The target is deoxyuridine 5'-triphosphate nucleotidohydrolase from Wolinella succinogenes, an enzyme that hydrolyzes dUTP to dUMP. The site spans a short helical stretch and nearby strands and loops, and the binder is a helical minibinder of 92 residues.

Target sequence: MSELKKMKIRLLKLHPNAVIPAYQSAGAAGFDLCCVESLEIPPLGRALVSTGLALALEEGYELQIRPRSGLALKHGITVLNTPGTVDSDYRGEIKVILINLGAESFSIQAGDRIAQGVVSRLSIAELCEVESLDETARGAGGFGSTGKS

Starting binder: GGFDFSKNISEEDFVAEFKELAGDLDEKEAEKLGKAMYKAFKENKDAETLKELIAALYKSAAKFLEKNDGDERLAIASLRFLLAILQALEAQ

Computed backbone of the complex, before any changes:
Amino acid sequence: MSELKKMKIRLLKLHPNAVIPAYQSAGAAGFDLCCVESLEIPPLGRALVSTGLALALEEGYELQIRPRSGLALKHGITVLNTPGTVDSDYRGEIKVILINLGAESFSIQAGDRIAQGVVSRLSIAELCEVESLDETARGAGGFGSTGKS
Amino acid sequence: GGFDFSKNISEEDFVAEFKELAGDLDEKEAEKLGKAMYKAFKENKDAETLKELIAALYKSAAKFLEKNDGDERLAIASLRFLLAILQALEAQ
């Protein structure tokens, strides 16, 4: 018995070489995103890489674009704006911004897995302006700051 | 938050910034990895280009994780950290 229900997401191929995403394993958090073109990314270079896909996410969900750990470890390749957000009302092509932080140029070939997509449920906030906030033990401390007493 | 970075950053501050990006990943391994990257940073502070400095940091992180059979999620955190360093140094 599956503990997780699958969500149906309508998908449009915008390029004949677009690859329908698949999860690599039953436990994978994200599905692979593949590129439709070949290109080379020099050290400290960036590239806007086309997937040839458009998705219709349900309202209340986003698609996060995350790097592949293998590319990060072995080649120094990551997604520049990770986690990137694809909004539920976006109908354009999903593109991935890669940056090469490694020492050597990195070549991708059409069909290569360049990133992963993670479908995530959103909580939508109603922001209510106030004149003050209650005190907490953390106070205004964040980002690993030590408490001041 | 603001990541505030300079070439004179202390090991303690450097490692703390990395551990913050590593979040709830193995804190002990993240600390060791941060120290390994700081050693590479210190050894390459006189690099002529940012490319040479970032490459040295990347190589140190990749080597550490490969040698210690480390969590691949720390590799992603390391690259986020390297990107933050690159952006901070480019702003100077």
């Amino acid at each position: 018995m599956s503990e997780l229900k699958k969500m149906k997401i309508r998908l449009l191929k915008l390029h004949p070489n677009a690859v329908i995403p698949a999860y690599q394993s039953a436990g994978a958090a994200g599905f692979d995103l593949c590129c439709v073109e070949s290109l080379e990314i020099p050290p400290l270079g960036r590239a806007l890489v086309s997937t040839g896909l458009a998705l219709a996410l349900e309202e209340g969900y986003e698609l996060q674009i995350r790097p592949r750990s293998g590319l990060a470890l072995k080649h120094g390749i990551t997604v520049l704006n990770t986690p990137g957000t694809v909004d539920s009302d976006y109908r354009g092509e999903i593109k991935v911004i890669l940056i090469n932080l490694g020492a050597e140029s990195f070549s991708i070939q059409a069909g290569d897995r360049i990133a992963q997509g993670v479908v995530s449920r959103l909580s939508i906030a109603e922001l209510c302006e106030v004149e003050s906030l209650d005190e907490t033990a953390r106070g205004a401390g964040g980002f690993g700051s030590t408490g001041k007493s | 938050g603001g990541f505030d970075f300079s070439k004179n950053i202390s090991e303690e501050d450097f490692v703390a910034e990395f551990k913050e990006l590593a979040g709830d990943l193995d804190e002990k391994e993240a600390e060791k990895l941060g120290k390994a990257m700081y050693k590479a940073f210190k050894e390459n502070k006189d690099a002529e280009t940012l490319k040479e400095l970032i490459a040295a940091l990347y190589k140190s992180a990749a080597k550490f994780l490969e040698k210690n059979d480390g969590d691949e999620r720390l590799a992603i955190a390391s690259l986020r950290f390297l990107l933050a360093i690159l952006q901070a140094l480019e702003a100077q």

Every structure and binding effect here is a computational prediction, with no experimental measurement behind it. Replacements are always in the binder, and each mutant is built from and compared with the incumbent, the best design so far.

## Positions 50 and 83

Problem: What follows from L50F in helix 3 and L83I in helix 4?

Solution: A large predicted loss, so the starting design stays. Binder L50 only grazes target L44, while L83 rests against target L80. Both replacements remain hydrophobic, but phenylalanine adds bulk and isoleucine branches nearer the backbone. The mutant cannot be placed reliably, leaving the cause unresolved.

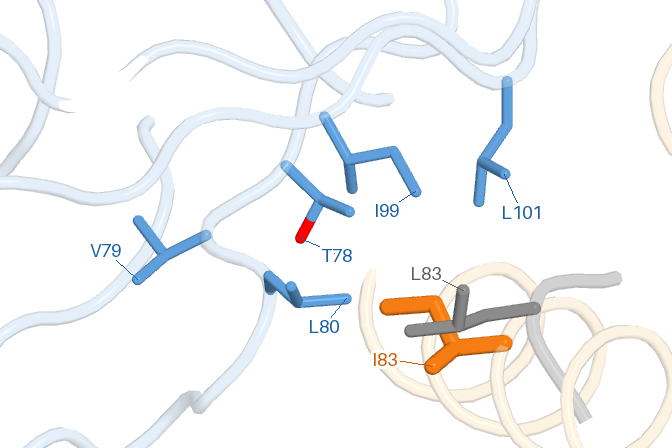
L83I, with the old side chain gray, the new one orange, and target T78, L80, I99 and L101 blue. In every panel, a dashed line is a polar contact in that particular model; the description keeps to bonds found in a majority of the models.

## Positions 79 and 83

Problem: How do two helix 4 replacements, L79M and L83V, fare together?

Solution: They are predicted to improve binding, and both enter the incumbent. M79 keeps leucine's contacts with target A72, T78 and L101 but gives up G76 and I77. Position 83 shifts from target L80 to L101. Elsewhere, binder L82 now meets target L101, and binder E90 forms a salt bridge with target R46. Flexible methionine and smaller valine may together let the helix settle more favorably.

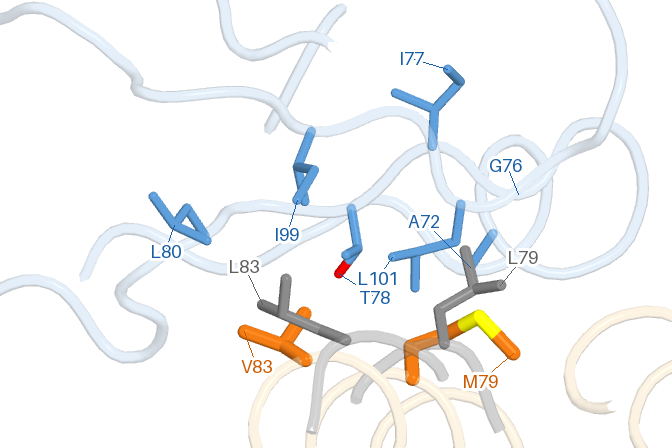
L79M and L83V beside target A72, T78, L80 and L101.

## Positions 51 and 72

Problem: What about K51Y in helix 3 with E72D in helix 4?

Solution: The pair is expected to hurt badly and is dropped. Tyrosine lies against target L44, as lysine does. The shorter aspartate keeps contact with target S69 and adds a hydrogen bond to it, while binder M79 loses target L101. That lost packing may contribute, but the contacts hardly explain so large an effect.

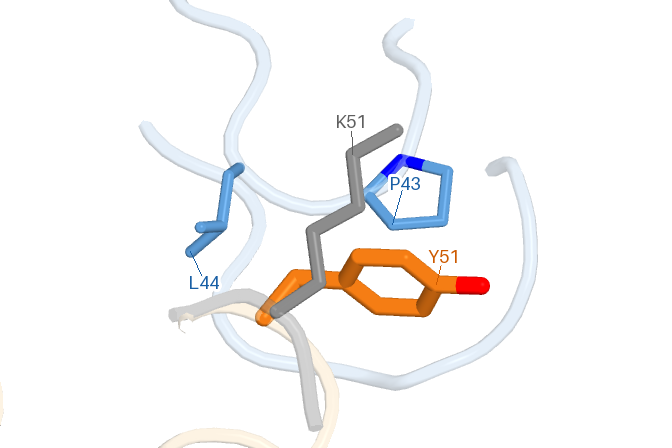
K51Y near target P43 and L44.

## Positions 17 and 58

Problem: Suppose helix 1 takes E17I and helix 3 takes Y58W. What happens?

Solution: This is predicted to destabilize the complex severely, and the incumbent stands. E17 has no lasting target contact. Y58, however, hydrogen-bonds to the target backbone from L73 through G76 and nestles against target L73, H75, G76 and G102. Tryptophan may be too bulky there, though with two replacements and no dependable pose, that is conjecture.

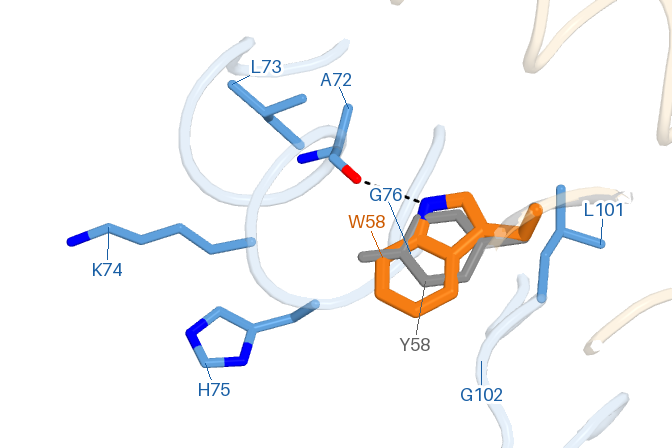
Y58W with target A72 through G76, L101 and G102.

## Positions 17 and 82

Problem: How does the design respond to E17K in helix 1 and L82A in helix 4?

Solution: With a large predicted loss, so neither is kept. E17K reverses a charge that has no steady partner on the target, and L82A shortens a side chain touching target L101. Lost hydrophobic packing is a plausible cause, but the mutant's placement is too uncertain to tell.

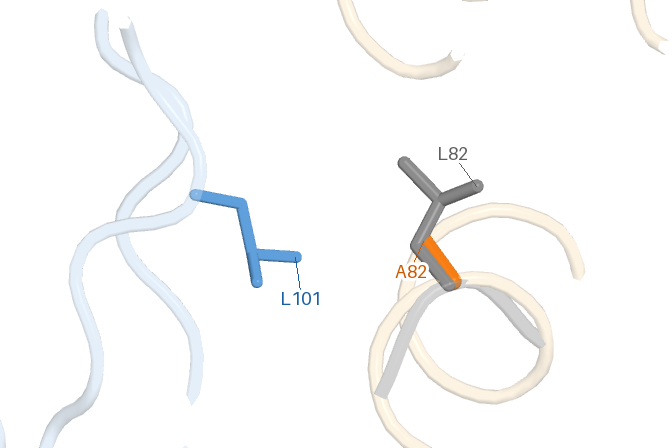
L82A laid onto the earlier design's pose, beside target L101.

## Positions 51 and 58

Problem: Within helix 3, what do K51M and Y58D do?

Solution: They are predicted to impair binding greatly and are discarded. The incumbent's K51 touches target L44, and its Y58 bonds to the target backbone around L73. Aspartate is short and, when charged, cannot donate hydrogen bonds to backbone carbonyls. That may matter, although no trustworthy pose emerges and K51M could contribute.

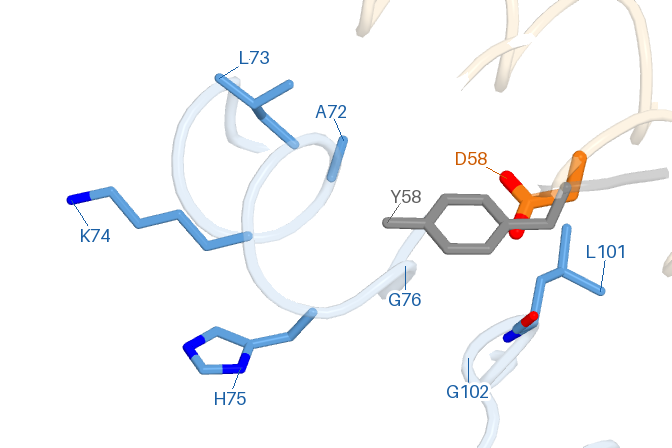
Y58D with target A72 through G76, L101 and G102.

## Positions 20 and 54

Problem: Where do E20Y in helix 1 and I54L in helix 3 lead?

Solution: To a predicted loss, leaving the incumbent in place. Y20 reaches target F143, whereas glutamate has no steady contact. But I54 touches both target L44 and L101, and L54 keeps only L44. Binder V83 also loses target L101, suggesting that the new aromatic contact cannot repay thinner packing there.

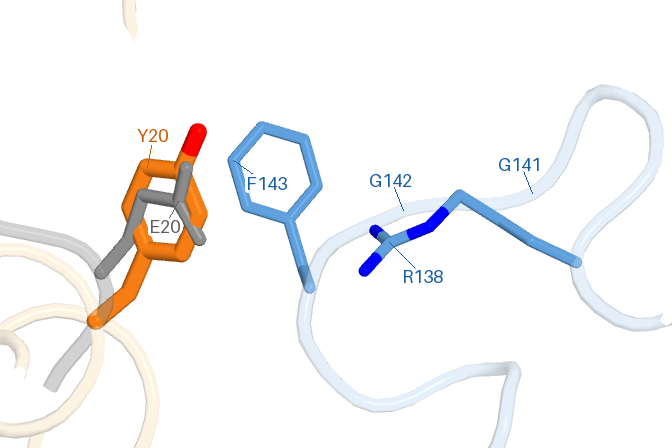
E20Y near target R138, G141, G142 and F143.

## Positions 80 and 90

Problem: What if helix 4 sheds two charges through R80T and E90L?

Solution: This is expected to hurt, and both charges stay. R80 lies against target T82, which the shorter threonine only brushes. Leucine cannot reproduce E90's salt bridge and scarcely reaches target R46. Either weakened contact could be responsible.

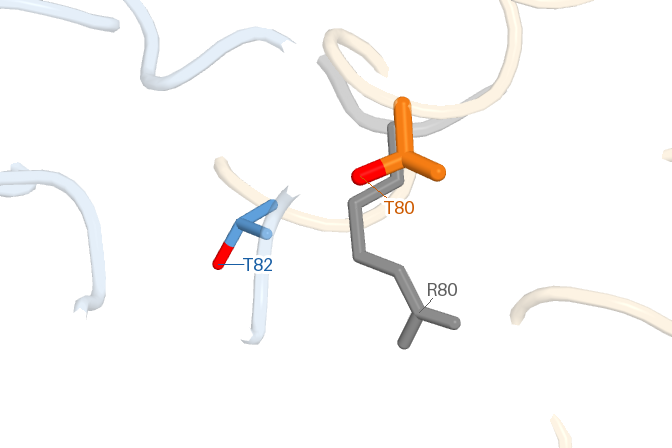
R80T beside target T82.

## Positions 58 and 80

Problem: How do two amides perform, Y58Q in helix 3 and R80N in helix 4?

Solution: They are predicted to destabilize the complex and are set aside. Q58 touches target G76 and L101, but of tyrosine's backbone partners it retains only target L73. N80 loses arginine's contact with target T82. Reduced hydrogen bonding and lost packing may both count.

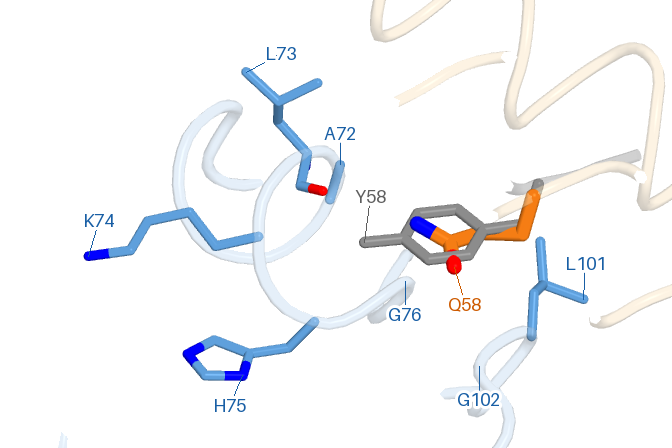
Y58Q with target A72 through G76, L101 and G102.

## Positions 51 and 72 again

Problem: What happens when E72D in helix 4 comes with K51V in helix 3?

Solution: A predicted gain, and both join the incumbent. V51 keeps lysine's contact with target L44 and adds target P43, while D72 adds a hydrogen bond to target S69. This mutant differs from the K51Y, E72D mutant only at position 51, so the predictions clearly prefer valine to tyrosine, perhaps because a compact side chain fits this nonpolar patch. How V51 and D72 share the gain is unknown.

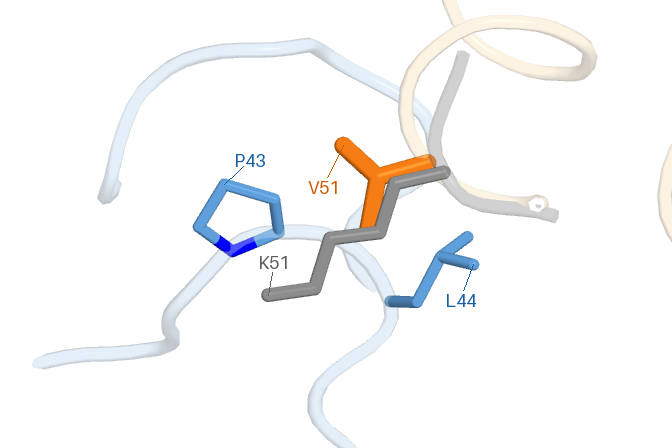
K51V near target P43 and L44.

## Positions 3 and 55

Problem: What comes of F3I in the N-terminal loop and A55H in helix 3?

Solution: The pair is predicted to impair binding and is not retained. Neither residue at position 3 steadily touches the target. H55 keeps alanine's contact with target A103 and adds G102. Histidine might crowd that loop, but the contacts alone do not explain the loss.

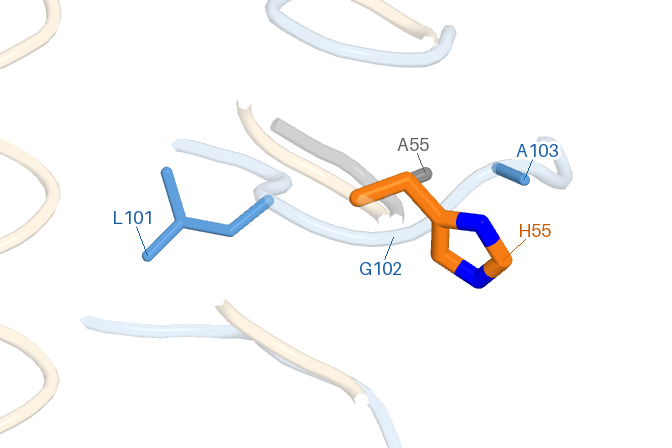
A55H beside target L101, G102 and A103.

## Positions 20 and 76

Problem: How does E20M in helix 1 combine with I76V in helix 4?

Solution: Predicted binding is essentially unchanged, so the incumbent stays. In this incumbent, E20 forms a salt bridge with target R138, which methionine trades for packing against target F143. V76, like isoleucine, touches target P67 and S69. An even trade alongside a conservative replacement would fit the result.

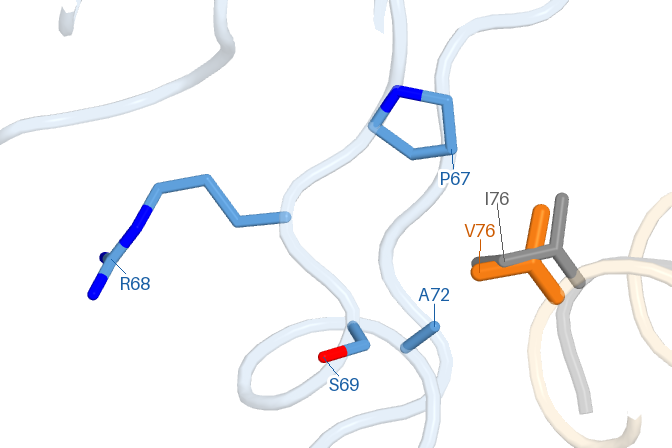
I76V with target P67, R68, S69 and A72.

## Positions 50 and 82

Problem: What is the effect of L50N in helix 3 and L82V in helix 4?

Solution: They are predicted to be about neutral and are not carried forward. Position 50 still skims target L44, and V82 preserves contact with target L101. Binder V51, Y58 and A62 pick up target A103, L101 and L73, respectively, while binder I76 loses target S69. These shifts appear to balance.

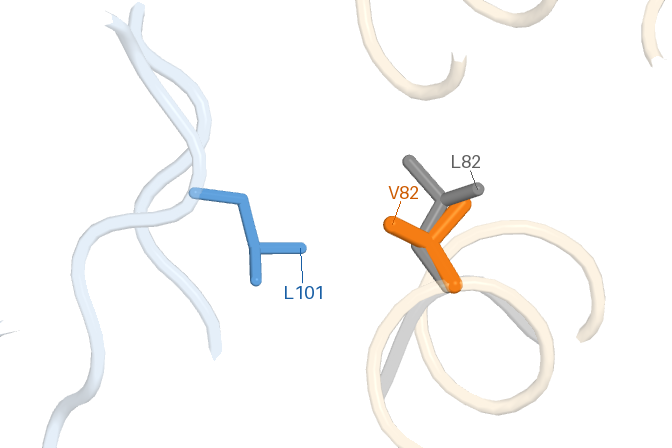
L82V beside target L101.

## Positions 76 and 90

Problem: What do two valines, I76V and E90V, do in helix 4?

Solution: They bring a large predicted loss, and the incumbent holds. V76 keeps target P67 but loses S69, and V90 forfeits the salt bridge to target R46. Since I76V is tolerated alongside E20M, and the E90L mutant also suffers, suspicion falls on the missing bridge, though no mutant isolates it.

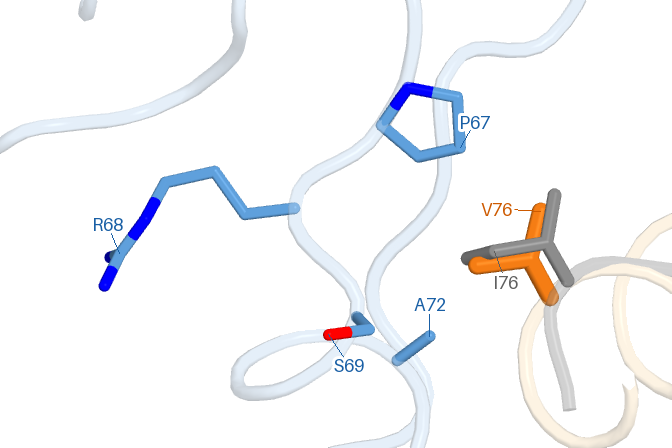
I76V near target P67, R68, S69 and A72.

## Positions 3 and 65

Problem: What should we expect from F3Y in the N-terminal loop and L65R in helix 3?

Solution: They are predicted to destabilize the complex sharply, and neither stays. F3 has no persistent target contact, whereas L65 leans on target L73. A charge may spoil that leucine pairing, but without a reliable pose the cause remains open.

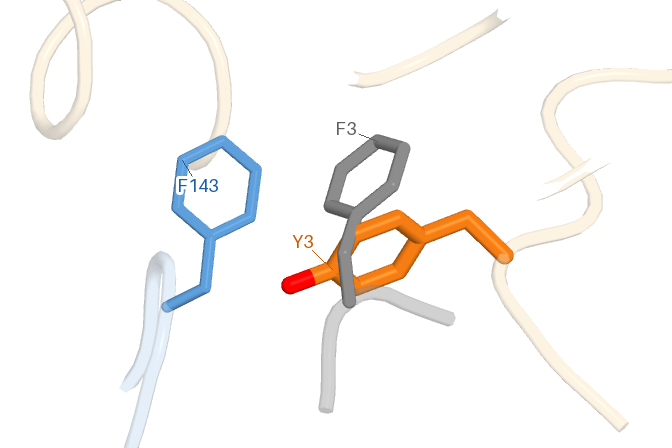
F3Y laid onto the earlier design's pose, with target F143.

## Positions 58 and 76

Problem: How do Y58H in helix 3 and I76E in helix 4 fare?

Solution: They are expected to help, and the mutant becomes the incumbent. H58 hydrogen-bonds to the target backbone at A72, L73 and G76, gaining A72 while giving up K74 and H75, and its packing narrows to target G76. E76 keeps target P67 and leaves S69, gaining a salt bridge to target R66 plus packing and a hydrogen bond with target T82. Binder A62 also meets target L73. Glutamate plausibly exploits polar partners that isoleucine cannot, while histidine preserves a ring that donates hydrogen bonds, but the credit belongs to the pair.

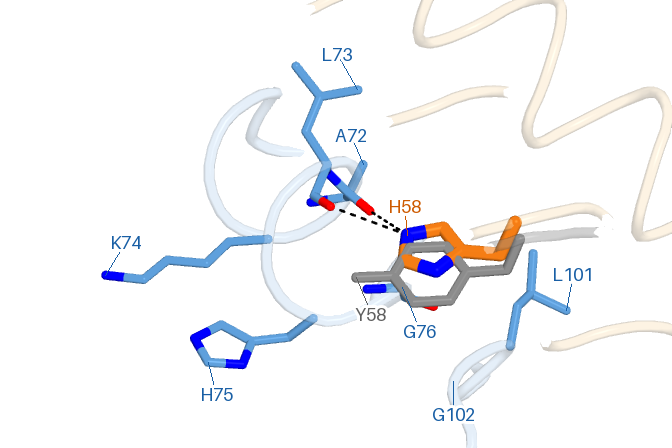
Y58H with target A72 through G76, L101 and G102.

## What the target asks of a binder

The best design overall carries K51V, Y58H, E72D, I76E, L79M and L83V. It shows a large predicted gain over the start, with a confidently modelled interface.

Final binder: GGFDFSKNISEEDFVAEFKELAGDLDEKEAEKLGKAMYKAFKENKDAETLVELIAALHKSAAKFLEKNDGDDRLAEASMRFLVAILQALEAQ

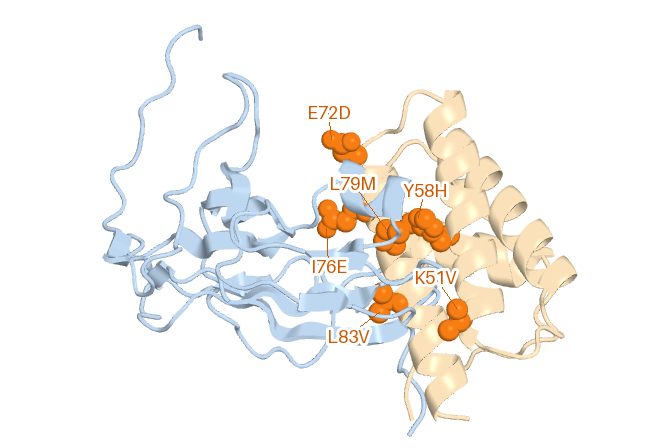
The whole final complex, with the target pale blue, the binder pale orange, and side chains that differ from the start as orange spheres.

The predictions favor a hydrophobic face across binder helices 3 and 4. Binder I54, M79, L82 and V83 gather around target L101; binder V51, I54 and L86 cover target L44; and binder A62, L65 and A75 meet target L73. Compact side chains appear to suit positions 51 and 55.

Around that face, the predictions favor matched polar groups: histidine or tyrosine at binder position 58 for the target backbone near L73 and G76, and acidic residues at binder positions 72, 76 and 90 for target S69, R66 and R46, respectively. The long binder R80 supplies packing against target T82.

They disfavor mutants that put tyrosine at 51, put tryptophan, aspartate or glutamine at 58, charge position 65, shorten R80, cut L82 down to alanine or remove the acid at 90. Because the replacements come in pairs, most of these single-position preferences remain inferences.